# Nanobody mutations against a DUF488 domain-containing protein

The target is a DUF488 domain-containing protein from Eubacteriales.

Target sequence: MKKRIFTGNYEECKIGNLISISGDRGKSVGFTGKSIPQLAPKRKFWEIWHNNIGKIPEEQNNRYYIEEYYKQVLSQIDIEEVLKDEKDPILLCYEKEGQFCHRHVLAEFINLKYGIYVPDISISEDLEIIEHKKPEYIREILQKLMEKEVER

Starting nanobody, numbered sequentially rather than by an antibody scheme: QVQLVESGGGLVQAGGSLRLACIASGRTFSDYIMAWFRQAPGKEREFVAAINDNGGSSYYGESVKGRFTISRDNAKNTVYLQMNRLKPEDTAVYFCAALRLTLRGGTVRLAVQFWGQGTQVTVSS

Modelled complex:
């Protein structure tokens, strides 16, 4: 797969090929653009994760989320197929810089599977790009999950 | 490939209106974010407005917000800039531009791929 792919959040990305990957398609903030609901988290594991916020260590809770999102979404979908007609897509969810989001998991998965670097970005009103860091443990967890699957 | 040709510039009194058009050659017009920039004498080129490839959202520079409207018609390969309540400070050469997100050497940029040749707008007091 040879493609440019980006991730961002609804508030900080208002221009480009904007595509929702949220379960509610961005409706809570008035987003009306295209969506790929197949890349959204599944409700059950999202609810478990959400209910654990503040109750268990954050990285432990996010590890659960990464594992379920990989198992139930990422390993089940042909990302190349769902993005085949999209030029320079910016895949959107709600969480701002510094907050954990499934978009970060998706970005690292695409990098590991296809060798494509997927930046997480903001686009300012004067068209400047700001790139944001992702938690490093996301990649580590995904690598282990994907290595187990390839060995089988 | 893409050639951008602006039209609609001219002389107008302060408070007046003008509509600029930019016509693109090529079948890939709908692939680009389209933008208008302007350059006044002795000043740097400044961002005016931008519109998504599908026309669904737009950005405006602070100095034109509320007065200017960008729009596009992908069937006609055309982007427009409606300029209302013009001021002498709006006097400039206006340039159409086609933009894409690029990733080079690990750096993400929203880069101009093609520029138009410009059209002069002069606002008299």
């Amino acid at each position: 797969m040879k493609k440019r792919i980006f991730t961002g959040n609804y508030e900080e990305c208002k221009i480009g090929n904007l595509i929702s990957i949220s379960g509610d398609r961005g409706k809570s903030v008035g987003f009306t653009g295209k969506s790929i609901p197949q890349l959204a988290p599944k409700r059950k594991f999202w609810e478990i994760w959400h209910n654990n916020i503040g109750k268990i260590p954050e990285e432990q809770n996010n590890r659960y989320y990464i594992e379920e999102y990989y198992k139930q979404v990422l390993s089940q979908i042909d990302i190349e197929e769902v993005l085949k007609d999209e030029k320079d897509p910016i895949l959107l969810c709600y969480e701002k810089e510094g907050q954990f989001c499934h978009r970060h998991v998706l970005a690292e998965f695409i990098n590991l599977k296809y060798g494509i670097y997927v930046p997480d970005i903001s686009i300012s009103e004067d068209l400047e790009i700001i790139e944001h860091k992702k938690p490093e443990y996301i990649r580590e967890i995904l690598q282990k999950l994907m290595e187990k699957e390839v060995e089988r | 490939q893409v050639q951008l040709v602006e039209s609609g510039g001219g002389l107008v009194q302060a408070g007046g209106s003008l509509r600029l058009a930019c016509i693109a050659s090529g079948r890939t017009f709908s692939d680009y974010i389209m933008a208008w920039f302007r350059q006044a004498p002795g000043k740097e080129r400044e961002f005016v407005a931008a519109i998504n490839d599908n026309g669904g959202s737009s950005y405006y520079g602070e100095s034109v917000k509320g007065r200017f409207t960008i729009s596009r018609d992908n069937a006609k390969n055309t982007v427009y800039l409606q300029m209302n309540r013009l001021k002498p400070e709006d006097t400039a050469v206006y340039f159409c531009a086609a933009l894409r997100l690029t990733l080079r050497g690990g750096t993400v940029r929203l880069a101009v791929q093609f520029w138009g040749q410009g059209t002069q707008v002069t606002v008299s007091s």

All structures and outcomes here are computed predictions, and none comes from an experiment.

## 1. T102Y and L110I

The CDR3 mutations T102Y and L110I give a variant far inferior to the starting design by the score. Binder Tyr102 rests against target Arg4, which threonine only grazed, while Ile110 keeps leucine's contacts with target Leu127 and Ile129. Elsewhere, binder Ala50 loses target Leu127 and binder Leu103 loses target Pro119. The bulky ring or the altered branching may displace neighboring residues, but their effects cannot be separated.

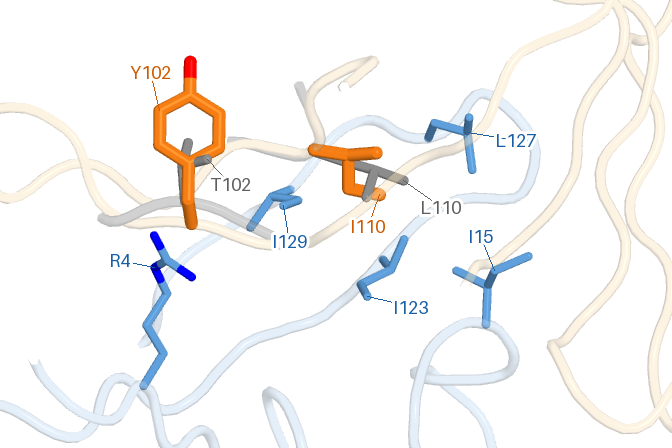
T102Y and L110I, with old side chains in gray, new ones in orange, and target residues including Arg4, Leu127 and Ile129 in blue. The close-ups each come from a single predicted structure, whose polar contacts are dashed; the text follows the consensus of the predictions, so the two can differ.

## 2. N52L and Y59D

With N52L and Y59D in CDR2, the variant is far inferior by the score, and the starting design remains the current lead. In the lead, binder Asn52 hydrogen-bonds to the backbone of target Gly16. Binder Tyr59 bonds to the target backbone at Lys14 and Ile123 and lies against Ile15, Glu125 and Leu127. The variant cannot be placed reliably on the target, so its contacts are unknown. Trading an aromatic ring for a negative charge near target Glu125 is one plausible cost.

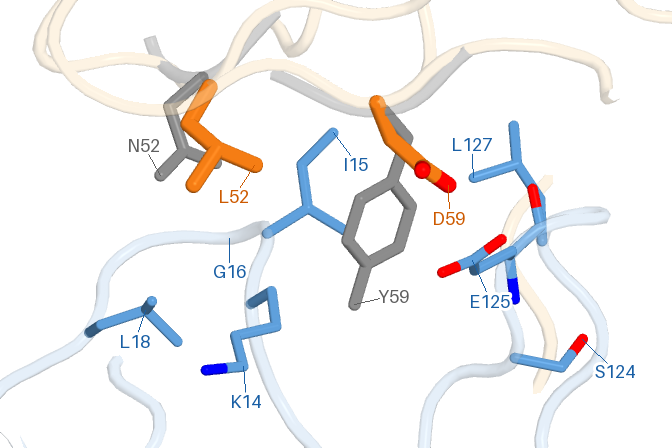
N52L and Y59D laid onto the earlier design's pose, near target Lys14, Ile15, Gly16 and Glu125.

## 3. D53N and V108P

Pairing D53N in CDR2 with V108P in CDR3 proves superior by the score. Binder Asn53, like the aspartate before it, only brushes target Gly16 and Asn17. Binder Pro108 keeps valine's contacts with target Phe6, Pro119, Ile121 and Ile129 and adds Glu131. Nearby, binder Leu101 gains target Ile129, and binder Leu103 trades target Tyr117 for Phe6. Proline may steady the loop over this largely hydrophobic patch, though removing the charge at 53 could also help. Both mutations carry forward.

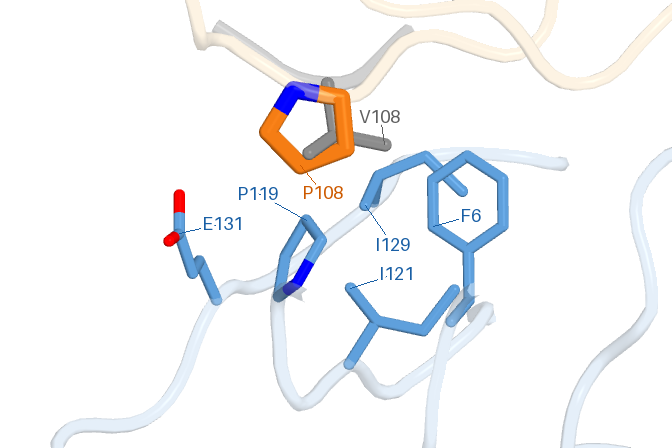
V108P with target Phe6, Pro119, Ile121, Ile129 and Glu131.

## 4. I51L and Y59N

By the score, I51L with Y59N is about level with the current lead. Binder position 51 hardly reaches target Ile15 with either side chain. Binder Asn59 gives up tyrosine's packing against target Lys14 and Ile15 but stays against Glu125 and Leu127. Its hydrogen bonds move along the target backbone from Lys14 and Ile123 to Ser124 and Glu125, which may offset the missing ring. Neither mutation is kept.

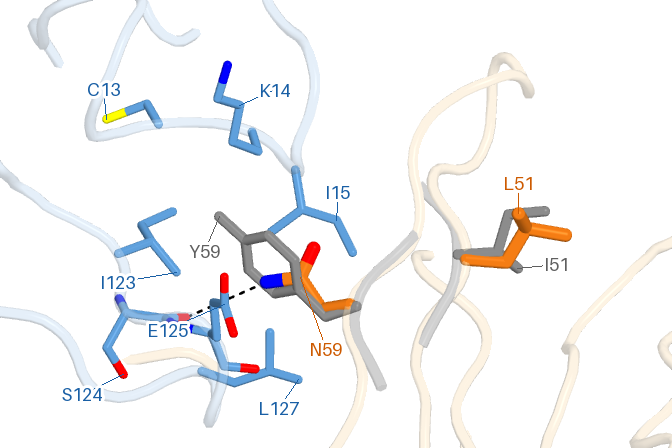
I51L and Y59N with target Lys14, Ile15, Ile123, Ser124, Glu125 and Leu127.

## 5. D31T and L101H

The variant carrying D31T in CDR1 and L101H in CDR3 is inferior by the score and is dropped. Binder Thr31 loses aspartate's salt bridge to target Lys87. Binder His101 still meets target Phe6 and Ile90 and gains Ile123 and a hydrogen bond to the Ile15 backbone. However, it loses target Ile121, Ile129 and the backbone hydrogen bond to Arg4. The salt bridge from binder Arg100 to target Asp88 also disappears. A polar ring may suit this hydrophobic site poorly, although either mutation could be responsible.

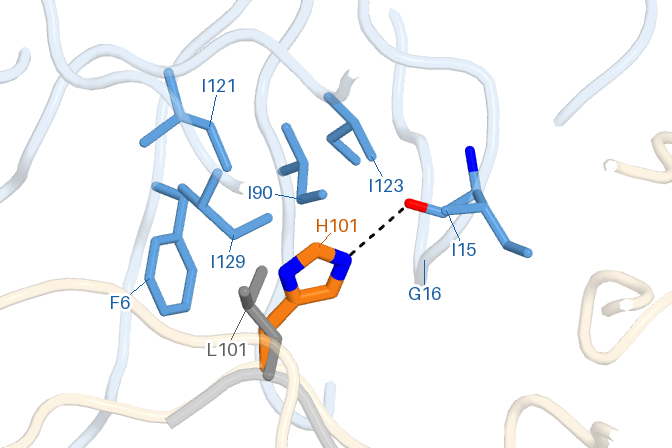
L101H among target Phe6, Ile15, Ile90, Ile121, Ile123 and Ile129.

## 6. S58A and L110V

S58A and L110V together are superior by the score, and both enter the current lead. Binder position 58 in CDR2 has no lasting target contact before or after. Binder Val110 touches target Leu127 and Ile129 just as leucine did, while binder Leu101 shifts from target Ile121 and Ile129 to Ile123. These contacts do not clearly explain the gain.

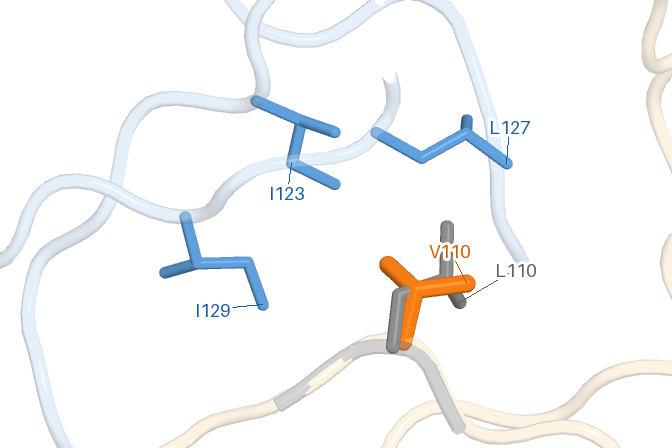
L110V beside target Ile123, Leu127 and Ile129.

## 7. N52A and V110P

Combining N52A with V110P yields a variant far inferior by the score, so the current lead stands. Binder Ala52 loses asparagine's contact with target Ile15 and its hydrogen bond to Gly16, and binder Pro110 only skims target Leu127 and Ile129. Binder Ile33, Ala50 and Ser57 also lose their packing against target Ile15, Leu127 and Lys14, respectively. Losses across all three CDRs suggest that the whole nanobody sits differently.

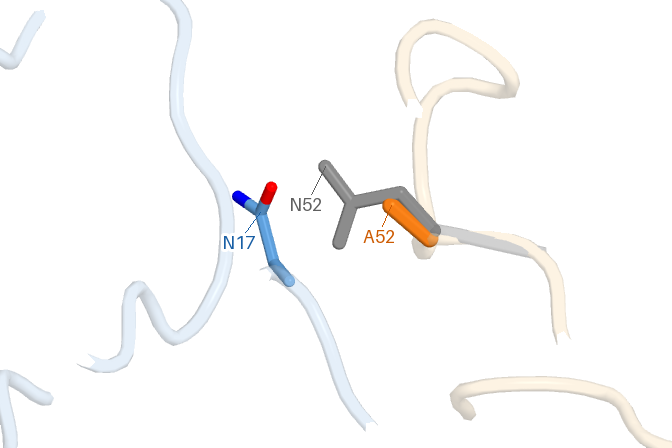
N52A near target Asn17, with the old binder laid onto the new pose.

## 8. N52A

On its own, N52A is superior to the current lead by the score and carries forward. Binder Ala52 nestles against target Ile15 and Leu18. Asparagine's hydrogen bond to target Gly16 is gone, but binder Asn53 now bonds to that residue backbone to backbone. Binder Ala50 moves from target Leu127 to Ile15, and binder Tyr59 adds a bond to the target Glu12 backbone. The small side chain probably lets CDR2 settle closer.

Variant 7 differs from this one only by V110P, which points to proline as the cause of that drop, perhaps through its constrained backbone.

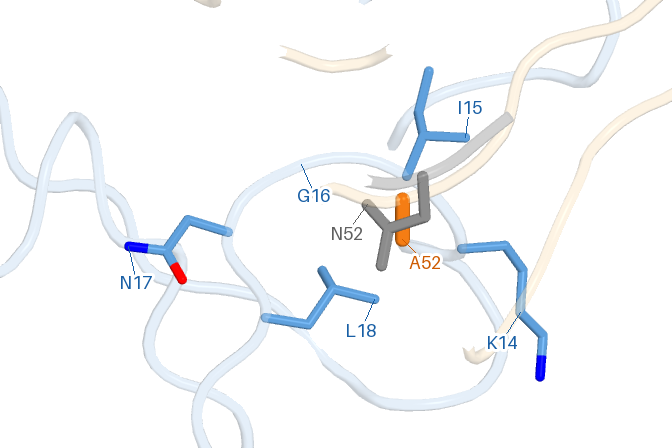
N52A with the target stretch from Lys14 to Leu18.

## 9. L101S and P108I

Two CDR3 mutations, L101S and P108I, leave the variant far inferior by the score and are discarded. In the current lead, binder Leu101 covers target Phe6 and Ile90, and binder Pro108 lies on the adjoining patch around target Pro119, Ile121 and Ile129. No dependable binding pose emerges for the variant. Serine removes hydrophobic surface and isoleucine releases proline's restraint on the loop, so either could unsettle the interface.

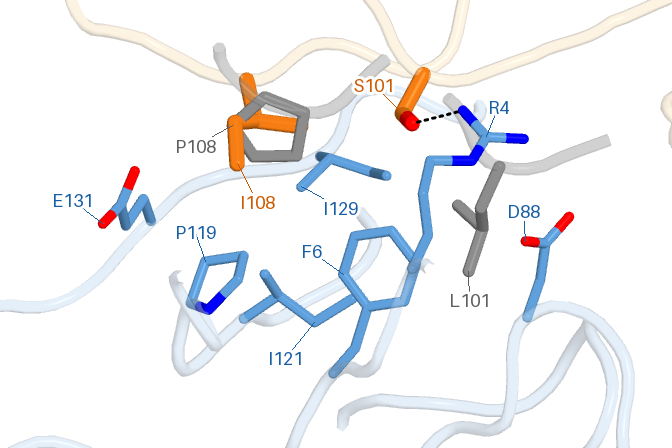
L101S and P108I with target Arg4, Phe6, Pro119, Ile121 and Ile129.

## 10. R109G

R109G in CDR3 makes little difference by the score and is not adopted. Arginine and glycine both make only glancing contact with target Ile129, so this side chain seems to contribute little. Binder Leu103 and Pro108 lose contact with target Phe6 at no evident cost.

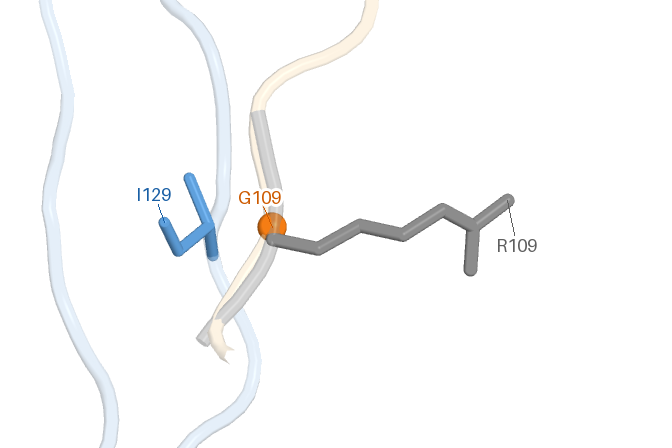
R109G next to target Ile129.

## 11. N53D and S57G

By the score, the CDR2 pair N53D and S57G is far inferior to the current lead, which is retained. In the lead, binder Asn53 lies against target Gly16 and Asn17 and hydrogen-bonds to both backbones, whereas Asp53 scarcely reaches them. Binder Gly57 bonds to target Lys14 through its backbone but lacks serine's packing, and binder Ala52 loses target Leu18. CDR2 appears to loosen through one or both mutations, and a regained salt bridge from binder Asp31 to target Lys87 does not compensate.

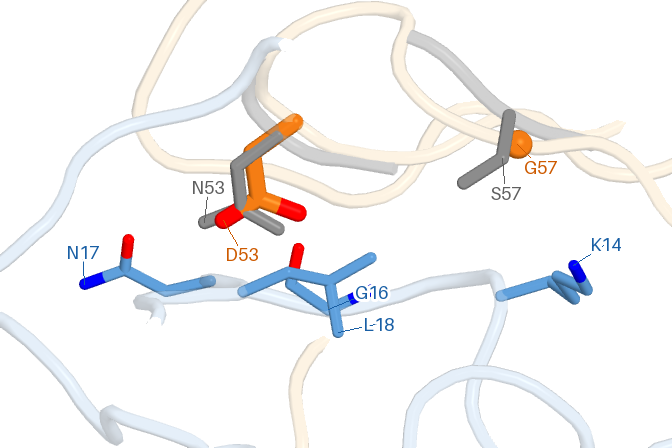
N53D and S57G with target Lys14, Gly16, Asn17 and Leu18.

## 12. N53L and R109Y

N53L with R109Y comes out inferior by the score, and neither is kept. Binder Leu53 preserves the packing against target Gly16 and Asn17 and the backbone bond to Gly16, but loses the hydrogen bond to Asn17. Binder Tyr109, like arginine, only grazes target Ile129. The missing bond is a plausible cause, though the tyrosine is not tested alone.

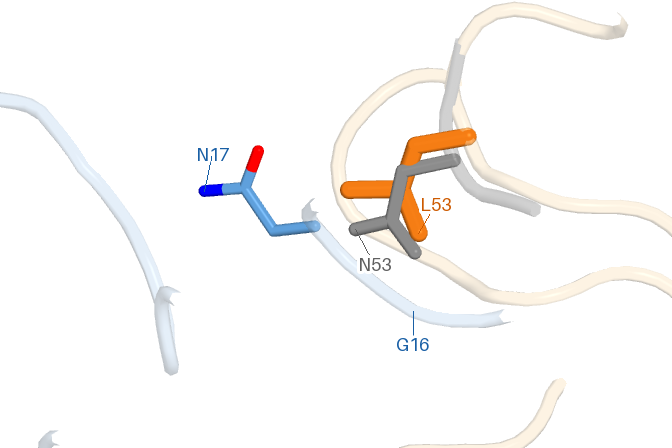
N53L beside target Gly16 and Asn17.

## 13. I33A

The single CDR1 mutation I33A is far inferior by the score, so isoleucine stays. Binder Ile33 presses against target Ile15 and Gly16, which alanine can hardly reach. Although binder Leu101 gains target Ile123 and Ile129, the result suggests that hydrophobic bulk at position 33 is an important support for predicted binding.

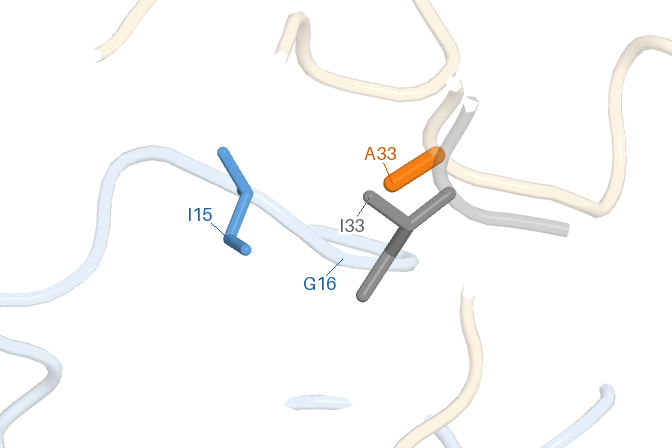
I33A facing target Ile15 and Gly16.

## 14. D31Y

With D31Y, the variant roughly ties the current lead by the score and does not replace it. Binder Tyr31 rests against target Lys87, as aspartate does, while binder Ala52 loses target Leu18. Binder Asp31 forms no salt bridge in this lead, which may explain why its charge is dispensable.

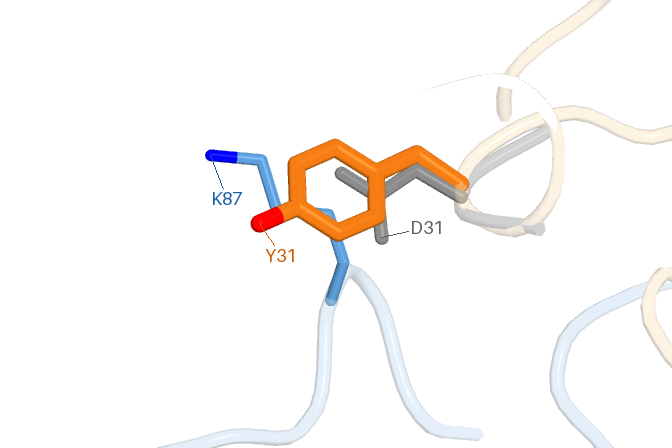
D31Y alongside target Lys87.

## 15. N54D

N54D in CDR2 is on a par with the current lead by the score and is not carried forward. Binder Asn54 brushes target Leu18 and Gly33, and Asp54 is similarly peripheral, near target Gly33 and Lys34. The new charge forms no salt bridge with that lysine, consistent with the neutral outcome.

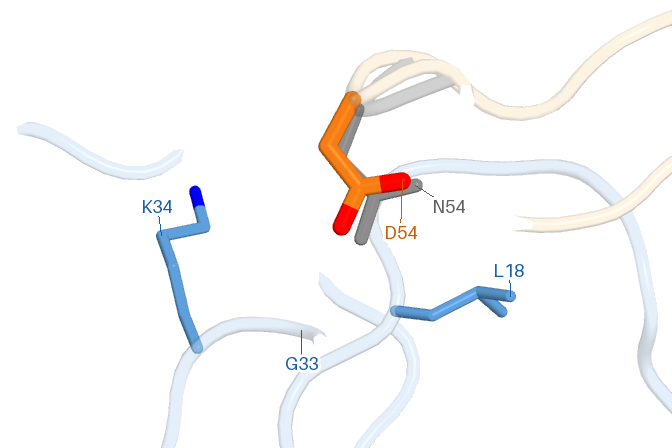
N54D near target Leu18, Gly33 and Lys34.

## The final design

The best design overall is variant 8, which carries N52A, D53N, S58A, V108P and L110V. It is far superior to the starting design by the score, and its interface is predicted with confidence.

Final sequence: QVQLVESGGGLVQAGGSLRLACIASGRTFSDYIMAWFRQAPGKEREFVAAIANNGGSAYYGESVKGRFTISRDNAKNTVYLQMNRLKPEDTAVYFCAALRLTLRGGTPRVAVQFWGQGTQVTVSS

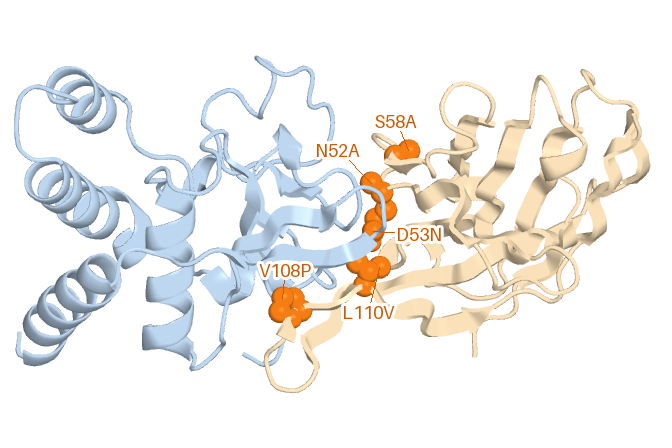
The whole final complex, with the target in pale blue, the binder in pale orange and side chains that differ from the start as orange spheres.

## What this target wants from a binder

Along target Lys14 to Leu18, the predictions favor close packing and hydrogen bonds to the backbone. On the binder, that means a substantial hydrophobic side chain at 33, a small alanine at 52, and the neutral polar groups of Asn53 and Ser57. Binder Tyr59 links this stretch to target Ile123 through Glu125, although asparagine is tolerated there alongside I51L.

On the hydrophobic surface formed by target Phe6, Ile90, Ile121, Leu127 and Ile129, the predictions favor nonpolar partners: binder Leu101, Leu103, Pro108 and Val110, with framework Phe47. Binder Lys65 and Arg100 add modelled salt bridges to target Glu125 and Asp88, whose value is untested. Binder positions 31, 54 and 109 each tolerate the single mutation tried.

The predictions argue most directly against alanine at binder position 33 and proline at 110. Polar residues at 101, aspartate or leucine at 53, and the pairs N52L with Y59D and T102Y with L110I are also disfavored, but that evidence comes only from double mutations.